Side-chain changes in a minibinder against an FHA domain protein

The starting design is a helical minibinder of 81 residues that lies across the strands and nearby loops of its target, an FHA domain-containing protein from an unclassified Nitrospirota bacterium. Every structure and effect described here is a prediction, and none comes from a binding experiment.

Target sequence: MKRTNKPEDETRIGGPAAPEQKIPSRLQASLVILEGKVPGMEYALTKTYTVIGRDKSADIMPTDSRISRRHAVIVYLDDSYILKDLDSTNGTVMNGAFIKQANLRHGDKFRIGETTFQFVVQENPRNTTYEIE

Starting design: MSEEEYQEALSWINRLQILVTESEEDYYRLEGELREILEGGEPDPEIIFERAHAALARYAKANPDGRRGLRRFMERFLRAQ

Here is the predicted structure of the unmutated complex.
């Protein structure tokens, strides 16, 4: 049971009357699980902010009980991707250190709970589809 | 100000709200302040966003991404000097 019970029946990141906004389609960004319960799982980052957590309101819900309900967020602003810890219980680790906020660049890795993510981003090549198998 | 510019400014405000606050409690306190500003009946969007910028700035402190975002918000949406 939580010590403080907020009056609203849902906790939201998104602010008042927030419109849905997308990052430029020329950017293809994603998180890839490197270590955890589902290695290789990939999550596309298409929104201007993406919440990672255990709560059903999060955009990314990894299978990991050590992740807080709203653990971290990735914000796209001014051509930058920013990873911010949302005052999580177990923290967010990047480059061997706990971080509160850090810029993400292609190839960067971070860990929340027991799940390690790699951030990948590339400028969109033309839509080319390969039939693999 | 066009409707598209207004909606873009709101999206920036939401992202700045995330970046400048350090706790869930501060986030919702700031959300309440922003809601009162946005829904307070002021007809001039520039005054609305000037007040929103001021509210966000009180939380930014030494946060470099927050401070840069606030400067860019001012440049993008607050053209009155």
């Amino acid at each position: 049971m939580k010590r403080t019970n907020k009056p609203e029946d849902e906790t939201r990141i998104g602010g008042p009357a927030a419109p849905e906004q997308k990052i430029p389609s020329r950017l293809q960004a994603s998180l890839v699980i490197l270590e955890g319960k589902v290695p290789g799982m990939e999550y596309a980052l298409t929104k201007t902010y993406t919440v990672i957590g255990r709560d059903k309101s999060a955009d990314i819900m990894p299978t990991d009980s050590r992740i807080s309900r709203r653990h971290a967020v990735i914000v796209y602003l001014d051509d930058s991707y920013i990873l911010k810890d949302l005052d999580s219980t177990n923290g967010t680790v990047m480059n061997g250190a706990f971080i509160k906020q850090a810029n993400l660049r292609h190839g960067d890795k971070f860990r929340i709970g027991e799940t390690t993510f790699q951030f990948v981003v590339q400028e969109n090549p033309r839509n080319t589809t390969y039939e693999i198998e | 100000m066009s409707e598209e510019e207004y909606q873009e400014a709101l999206s920036w405000i939401n992202r700045l709200q995330i970046l400048v606050t350090e706790s869930e409690e501060d986030y919702y306190r700031l959300e309440g302040e922003l809601r009162e500003i946005l829904e307070g009946g002021e007809p001039d969007p520039e005054i609305i966003f000037e007040r929103a910028h001021a509210a966000l700035a009180r939380y930014a402190k030494a946060n470099p991404d927050g401070r840069r975002g606030l400067r860019r918000f001012m440049e993008r949406f607050l053209r009155a000097q």

Helix 1 of the binder sets Trp12, Arg15, Leu16 and Leu19 against a nonpolar patch formed by the target's Val75, Leu77 and Ile82. Helix 2 meets the segment around the target's Ile13, and helix 4 reaches the target's Asp78 and Gln101. Each step mutates the best design so far and is compared with it.

Step 1, Glu24→Lys/Glu31→Leu, gives a large predicted loss. In helix 2, Glu24 forms a salt bridge with the target's Arg70, while Glu31 only grazes the target's Gly15 and Pro16. The variant has no reliable placement on the target. Lysine would put a positive charge beside an arginine, a plausible cause, though the two mutations are not tested separately.

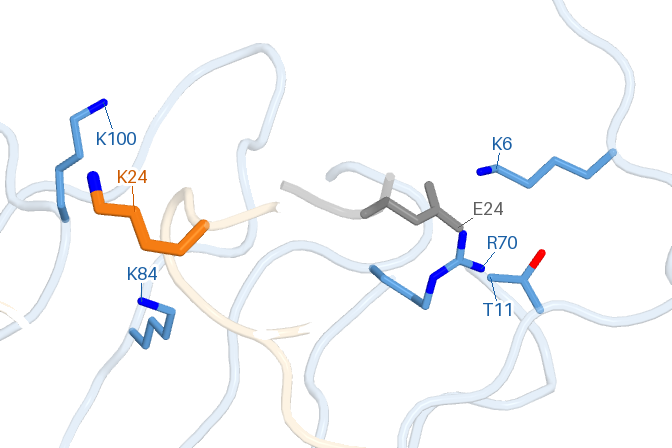
Glu24→Lys overlaid on the earlier pose near the target's Arg70 and Lys84, with the old side chain gray, the new one orange and target residues blue. Here and below, any dashes link polar atoms that lie close in one sampled model; a bond that most other predictions lack is treated as absent in the text.

Step 2 makes Arg15→Gln/Arg35→Tyr, and the predicted loss is large. Arg15 in helix 1 lies against the target's Thr48, Val75 and Leu77 and hydrogen bonds to the backbone of its Tyr76. Arg35 in helix 2 has no lasting contact. No dependable complex emerges, perhaps because glutamine is too short to both cover the patch and reach that backbone.

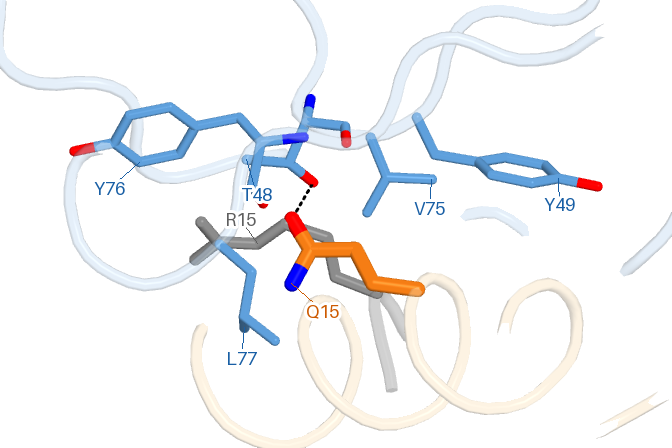
Arg15→Gln with the target's Thr48, Val75, Tyr76 and Leu77.

In step 3, Arg15→Gln/Glu22→Tyr likewise brings a large predicted loss. Glu22, in the loop after helix 1, only brushes the target's Asp87, and again the binder's position becomes uncertain. The same result with a different companion mutation casts suspicion on the removal of Arg15.

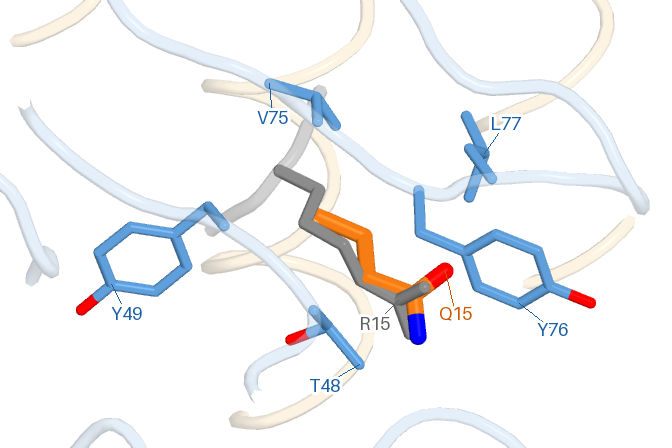
Arg15→Gln overlaid on the earlier pose, beside the target's Val75, Tyr76 and Leu77.

Step 4, Arg15→Ser/Leu19→Tyr, produces a large predicted loss. Leu19 rests on the target's Val75 and Ile82, and its backbone hydrogen bonds to the target's Lys84. The variant cannot be placed with confidence. Serine gives up most of arginine's reach, and tyrosine may crowd the patch, so either could be responsible.

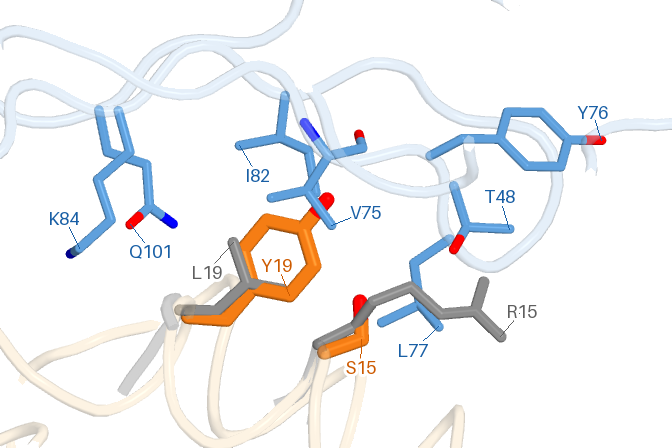
Arg15→Ser/Leu19→Tyr overlaid on the earlier pose, with the target's Val75, Leu77, Ile82 and Lys84.

Step 5 is Asp65→Asn alone, a large predicted loss. Asp65 in helix 4 touches the target's Ile82 and hydrogen bonds to its Gln101. Asparagine is similar in size and can also hydrogen bond, yet no reliable pose results. The contacts do not explain this, and the starting design remains the best so far.

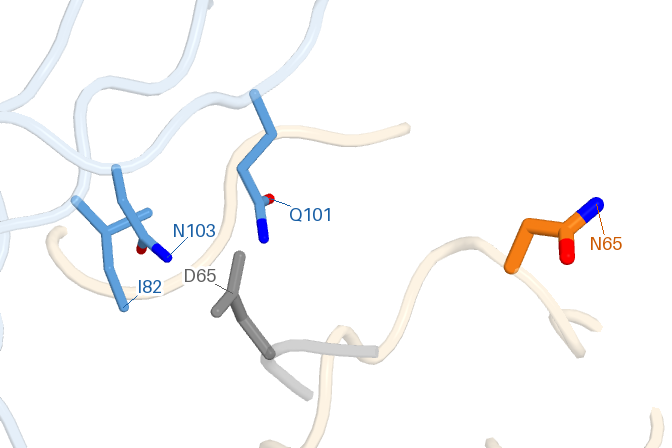
Asp65→Asn overlaid on the earlier pose, near the target's Ile82, Gln101 and Asn103.

In step 6, Asn14→Phe yields a predicted gain. Asn14 in helix 1 touches the target's Gly14 and Ala18 and hydrogen bonds to the backbone of that glycine. Phenylalanine gives up the bond and settles against the target's Ala18, Pro19 and Tyr49. Burying a ring among these largely nonpolar groups appears to outweigh the lost bond. Phe14 is carried forward.

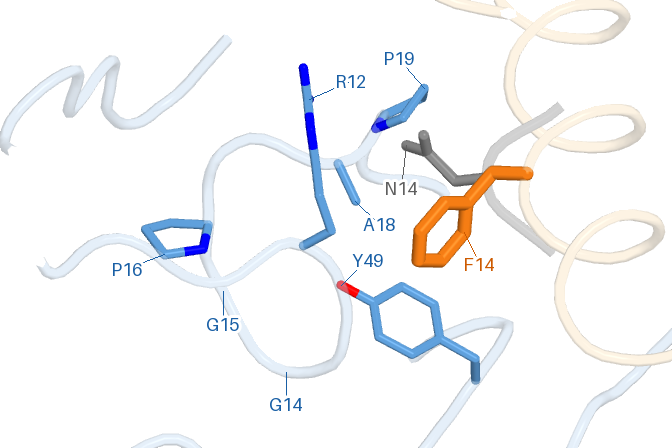
Asn14→Phe among the target's Gly14, Ala18, Pro19 and Tyr49.

Step 7 adds Arg35→Glu/Asp65→Asn for a further predicted gain. Glu35 comes just within reach of the target's Lys6, a suitable neighbor for an acid. Asn65 keeps the contacts with the target's Ile82 and Gln101 and adds a hydrogen bond to its Asn103. The backbone bond of the binder's Leu19 moves from the target's Lys84 to Gln101, while the binder's Asn63 lets go of Gln101. Since Asn65 gave a loss in step 5, its effect seems to depend on Phe14, Glu35 or both. Both new mutations are kept.

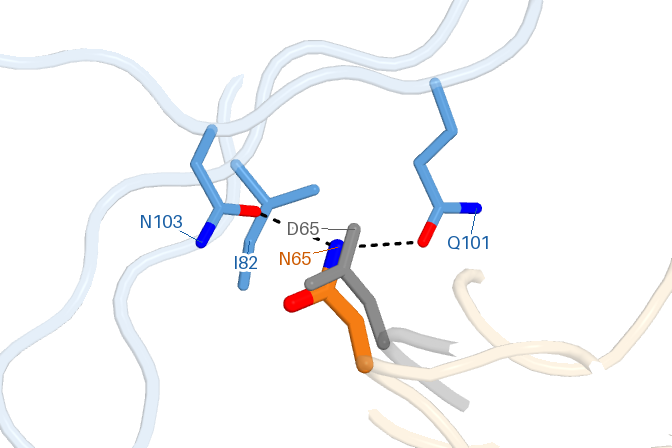
Asp65→Asn with the target's Ile82, Gln101 and Asn103.

Step 8, Leu16→Lys/Glu35→Arg, ends in a large predicted loss. Leu16 in helix 1 covers the target's Leu77, and the variant lacks a well-defined pose. Lysine would bring charge to a nonpolar contact, while the restored arginine could repel the target's Lys6. Their contributions cannot be separated.

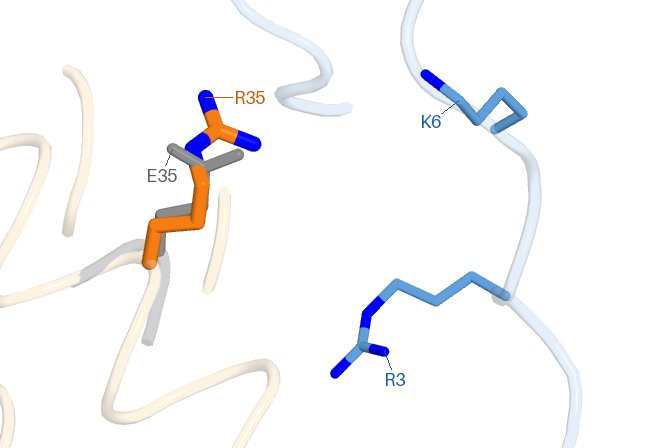
Glu35→Arg near the target's Arg3 and Lys6.

With Tyr27→Lys/Gly69→His, step 9 shows a large predicted loss. Tyr27 in helix 2 leans on the target's Ile13, a contact lysine does not maintain. In helix 4, Gly69 scarcely meets the target's Leu77, whereas histidine presses against both Leu77 and Ile82. The binder shifts, its Leu19 and Asn65 lose their bonds to the target's Gln101, and Asn65 also leaves Ile82. New contact at one position can thus accompany losses at others.

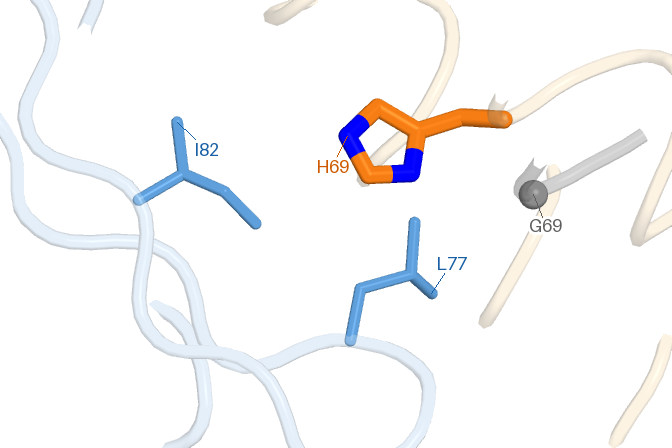
Gly69→His beside the target's Leu77 and Ile82.

Step 10 tries Ser11→Met/Arg68→Met, at a large predicted loss. In helix 1, Met11 keeps serine's contact with the target's Gln21 and also reaches its Pro19. In helix 4, Met68 replaces neither arginine's salt bridge to the target's Asp78 nor its hydrogen bond to Ser80. The pose moves, and the binder's Leu16 comes off the target's Leu77. The extra nonpolar contact probably fails to offset these losses.

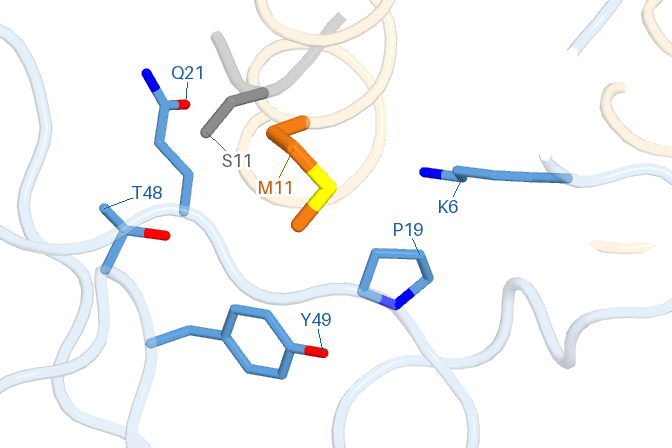
Ser11→Met near the target's Pro19 and Gln21.

Step 11, Lys61→Pro, leaves the prediction essentially unchanged. Neither residue makes a sustained target contact from this binder loop, which apparently tolerates proline's restricted backbone. The mutation is not retained.

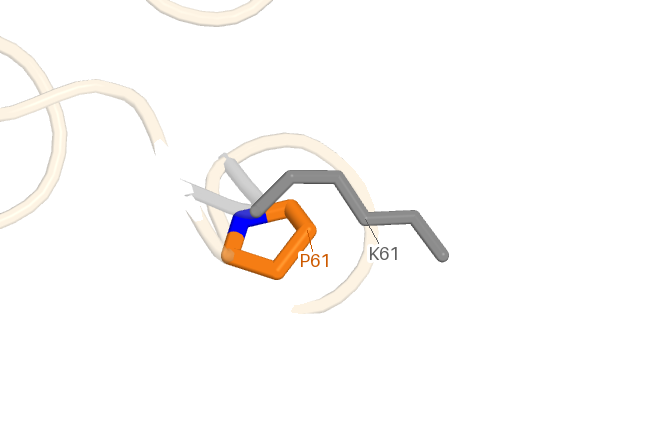
Lys61→Pro, with no target residue close enough to be drawn.

In step 12, Glu8→Arg/Tyr27→Asp causes a large predicted loss. Position 8 in helix 1 is peripheral, skimming the target's Gln21 before and its Pro16 after. Asp27 loses tyrosine's contact with the target's Ile13, and the binder adopts a different pose. As in step 9, a charged residue seems a poor substitute for a ring beside isoleucine, although neither step isolates it.

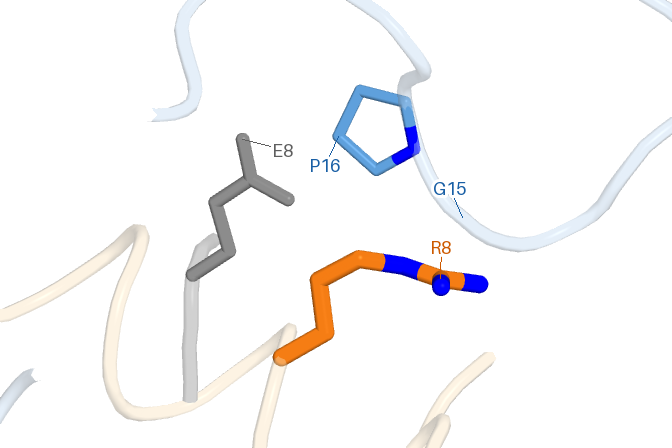
Glu8→Arg near the target's Gly15 and Pro16, with the old binder overlaid on the new pose.

Step 13 combines Leu19→Ile/Gly69→Leu and gives a predicted gain. Ile19 preserves the contacts with the target's Val75 and Ile82 and the backbone bond to its Gln101. Leu69 turns glycine's slight touch into packing against the target's Leu77 and Asp78. Filling this space may help, as may leucine's greater preference for a helix, but Ile19 could share the credit. Both join the best design so far.

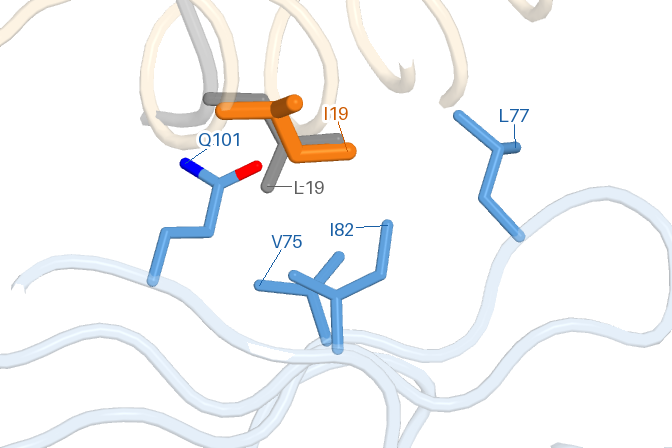
Leu19→Ile with the target's Val75, Ile82 and Gln101.

Step 14, Phe14→Val, is about neutral in the prediction. Valine leaves the target's Ala18, Pro19 and Tyr49 and meets its Ile13 instead. The binder shifts, bringing its Leu38 against Ile13 as well. This alternative nonpolar packing may compensate for the missing ring. Phe14 stays.

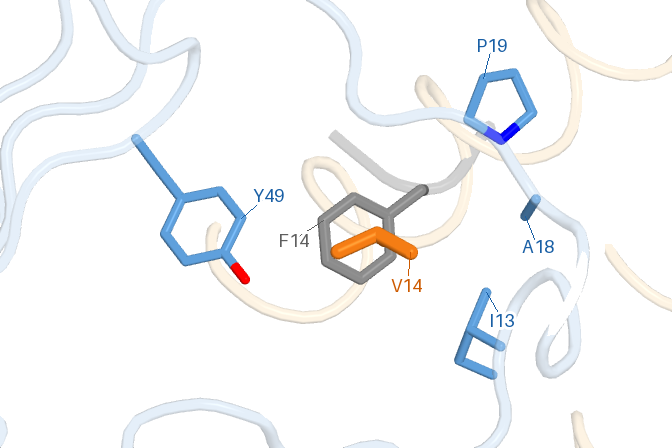
Phe14→Val with the target's Ile13, Ala18, Pro19 and Tyr49.

In step 15, Leu69→Tyr incurs a large predicted loss. Tyrosine still touches the target's Leu77 and Asp78, extends to its Ser80 and Ile82, and hydrogen bonds to Ser80. However, the binder's Arg15 loses the target's Leu77, and its Asn65 loses Ile82 and the bond to Gln101. The ring probably takes up room these neighbors need, as histidine may have done in step 9.

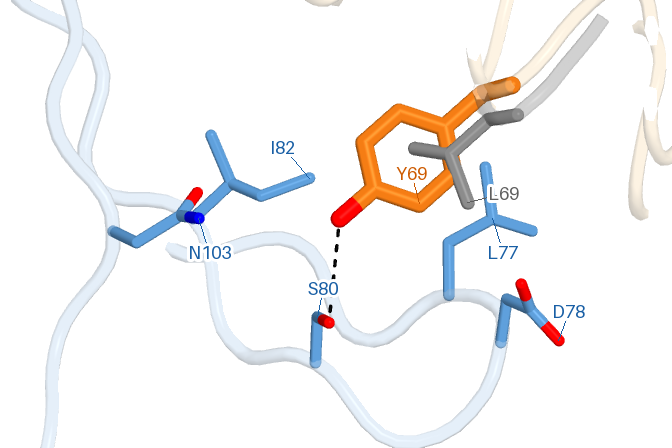
Leu69→Tyr among the target's Leu77, Asp78, Ser80 and Ile82.

Step 16 introduces Trp12→Arg/Arg68→Leu, with a large predicted loss. In the best design so far, Trp12 spreads over the target's Leu77 and Asp78, and Arg68 hydrogen bonds to its Ser80. No trustworthy pose is found for the variant. Arginine lacks tryptophan's broad nonpolar face and leucine's side chain cannot hydrogen bond, so both mutations may contribute.

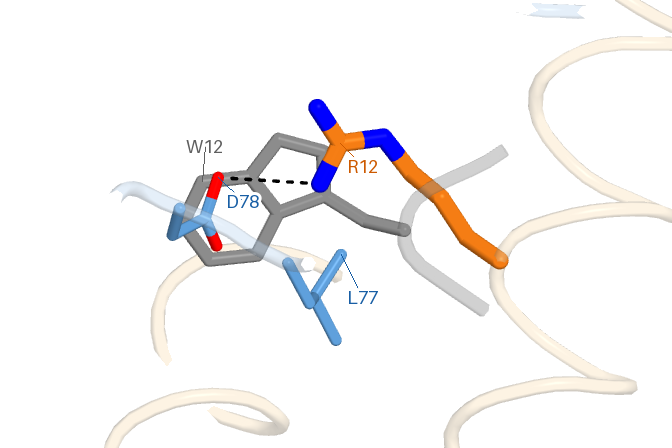
Trp12→Arg beside the target's Leu77 and Asp78.

For step 17, Phe14→Met/Leu69→Val, the result is a large predicted loss. Met14 holds no stable target contact, and the shorter Val69 reaches the target's Leu77 but not its Asp78. The binder's Ile19 and Asn65 both lose their bonds to the target's Gln101. Unlike valine in step 14, methionine finds no replacement packing, which suggests that nonpolar character alone is insufficient. Val69 may also be responsible.

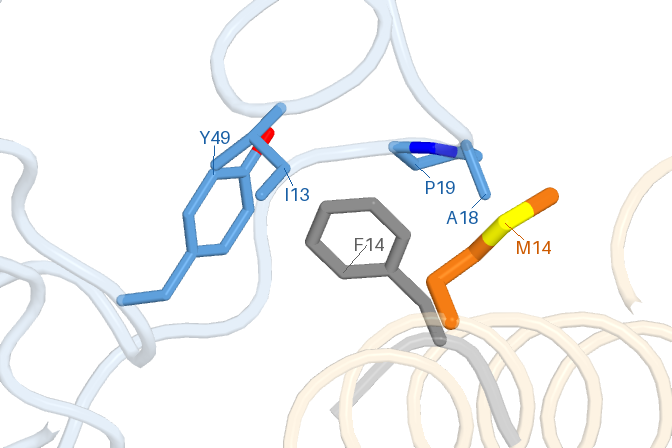
Phe14→Met near the target's Ala18, Pro19 and Tyr49.

Step 18, Thr21→Trp/Ser23→His, leads to a large predicted loss. Both sit in the binder loop after helix 1, where Thr21 hydrogen bonds to the target's Lys84 through backbone and side chain, and Ser23 lightly touches its Asp87. The variant's placement is uncertain. Tryptophan removes threonine's hydroxyl, and the larger side chains may not fit so close to the target.

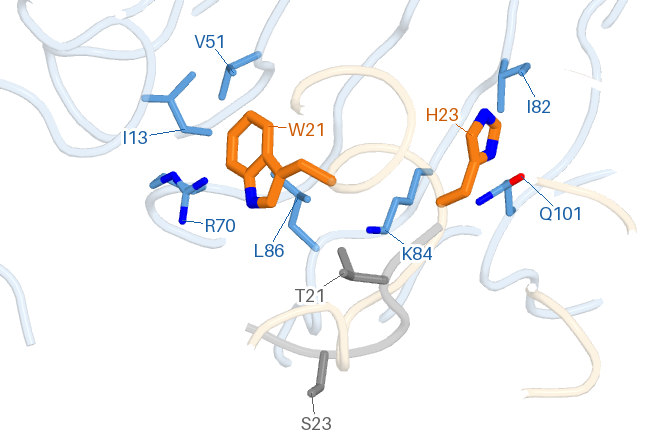
Thr21→Trp/Ser23→His overlaid on the earlier pose, near the target's Arg70, Lys84 and Leu86.

The best design overall comes from step 13 and carries Asn14→Phe/Leu19→Ile/Arg35→Glu/Asp65→Asn/Gly69→Leu. It represents a large predicted gain over the start, and its interface is modelled with confidence.

Final design: MSEEEYQEALSWIFRLQIIVTESEEDYYRLEGELEEILEGGEPDPEIIFERAHAALARYAKANPNGRRLLRRFMERFLRAQ

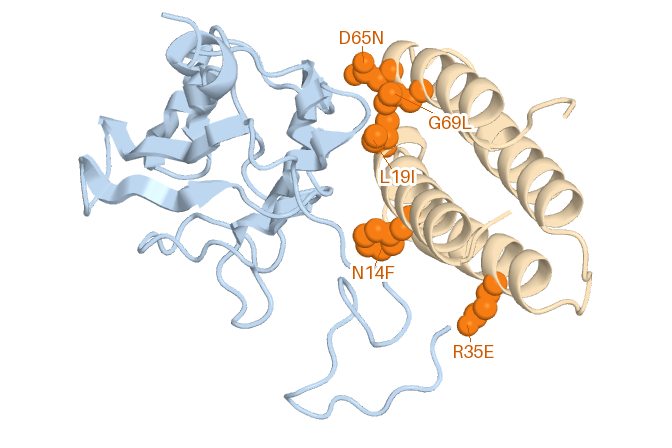
The final complex, with the target pale blue, the binder pale orange and side chains that differ from the start as orange spheres.

The predictions favor a binder that covers the target's Val75, Leu77 and Ile82 with well-fitted nonpolar groups: Trp12, Leu16, Ile18, Ile19 and Leu69, together with the long Arg15, which also bonds to the target's Tyr76 backbone. Binder position 69 appears to suit a medium aliphatic side chain. Position 14 favors phenylalanine against the target's Ala18, Pro19 and Tyr49, although valine does about as well in a shifted pose.

Around this core, the predictions favor matched polar partners. The binder's Glu24 pairs with the target's Arg12 and Arg70, Thr21 with Lys84, Arg68 with Ser80, and Arg72 with Asp78. The binder's Asn65 bonds to the target's Gln101 and Asn103, but is favored only alongside other mutations. Although much of the evidence comes from paired mutations, the predictions argue against shortening binder position 15, placing charge at 12, 16 or 27, reversing the charge at 24, making 68 nonpolar, and putting bulky rings at 19, 21 or 69.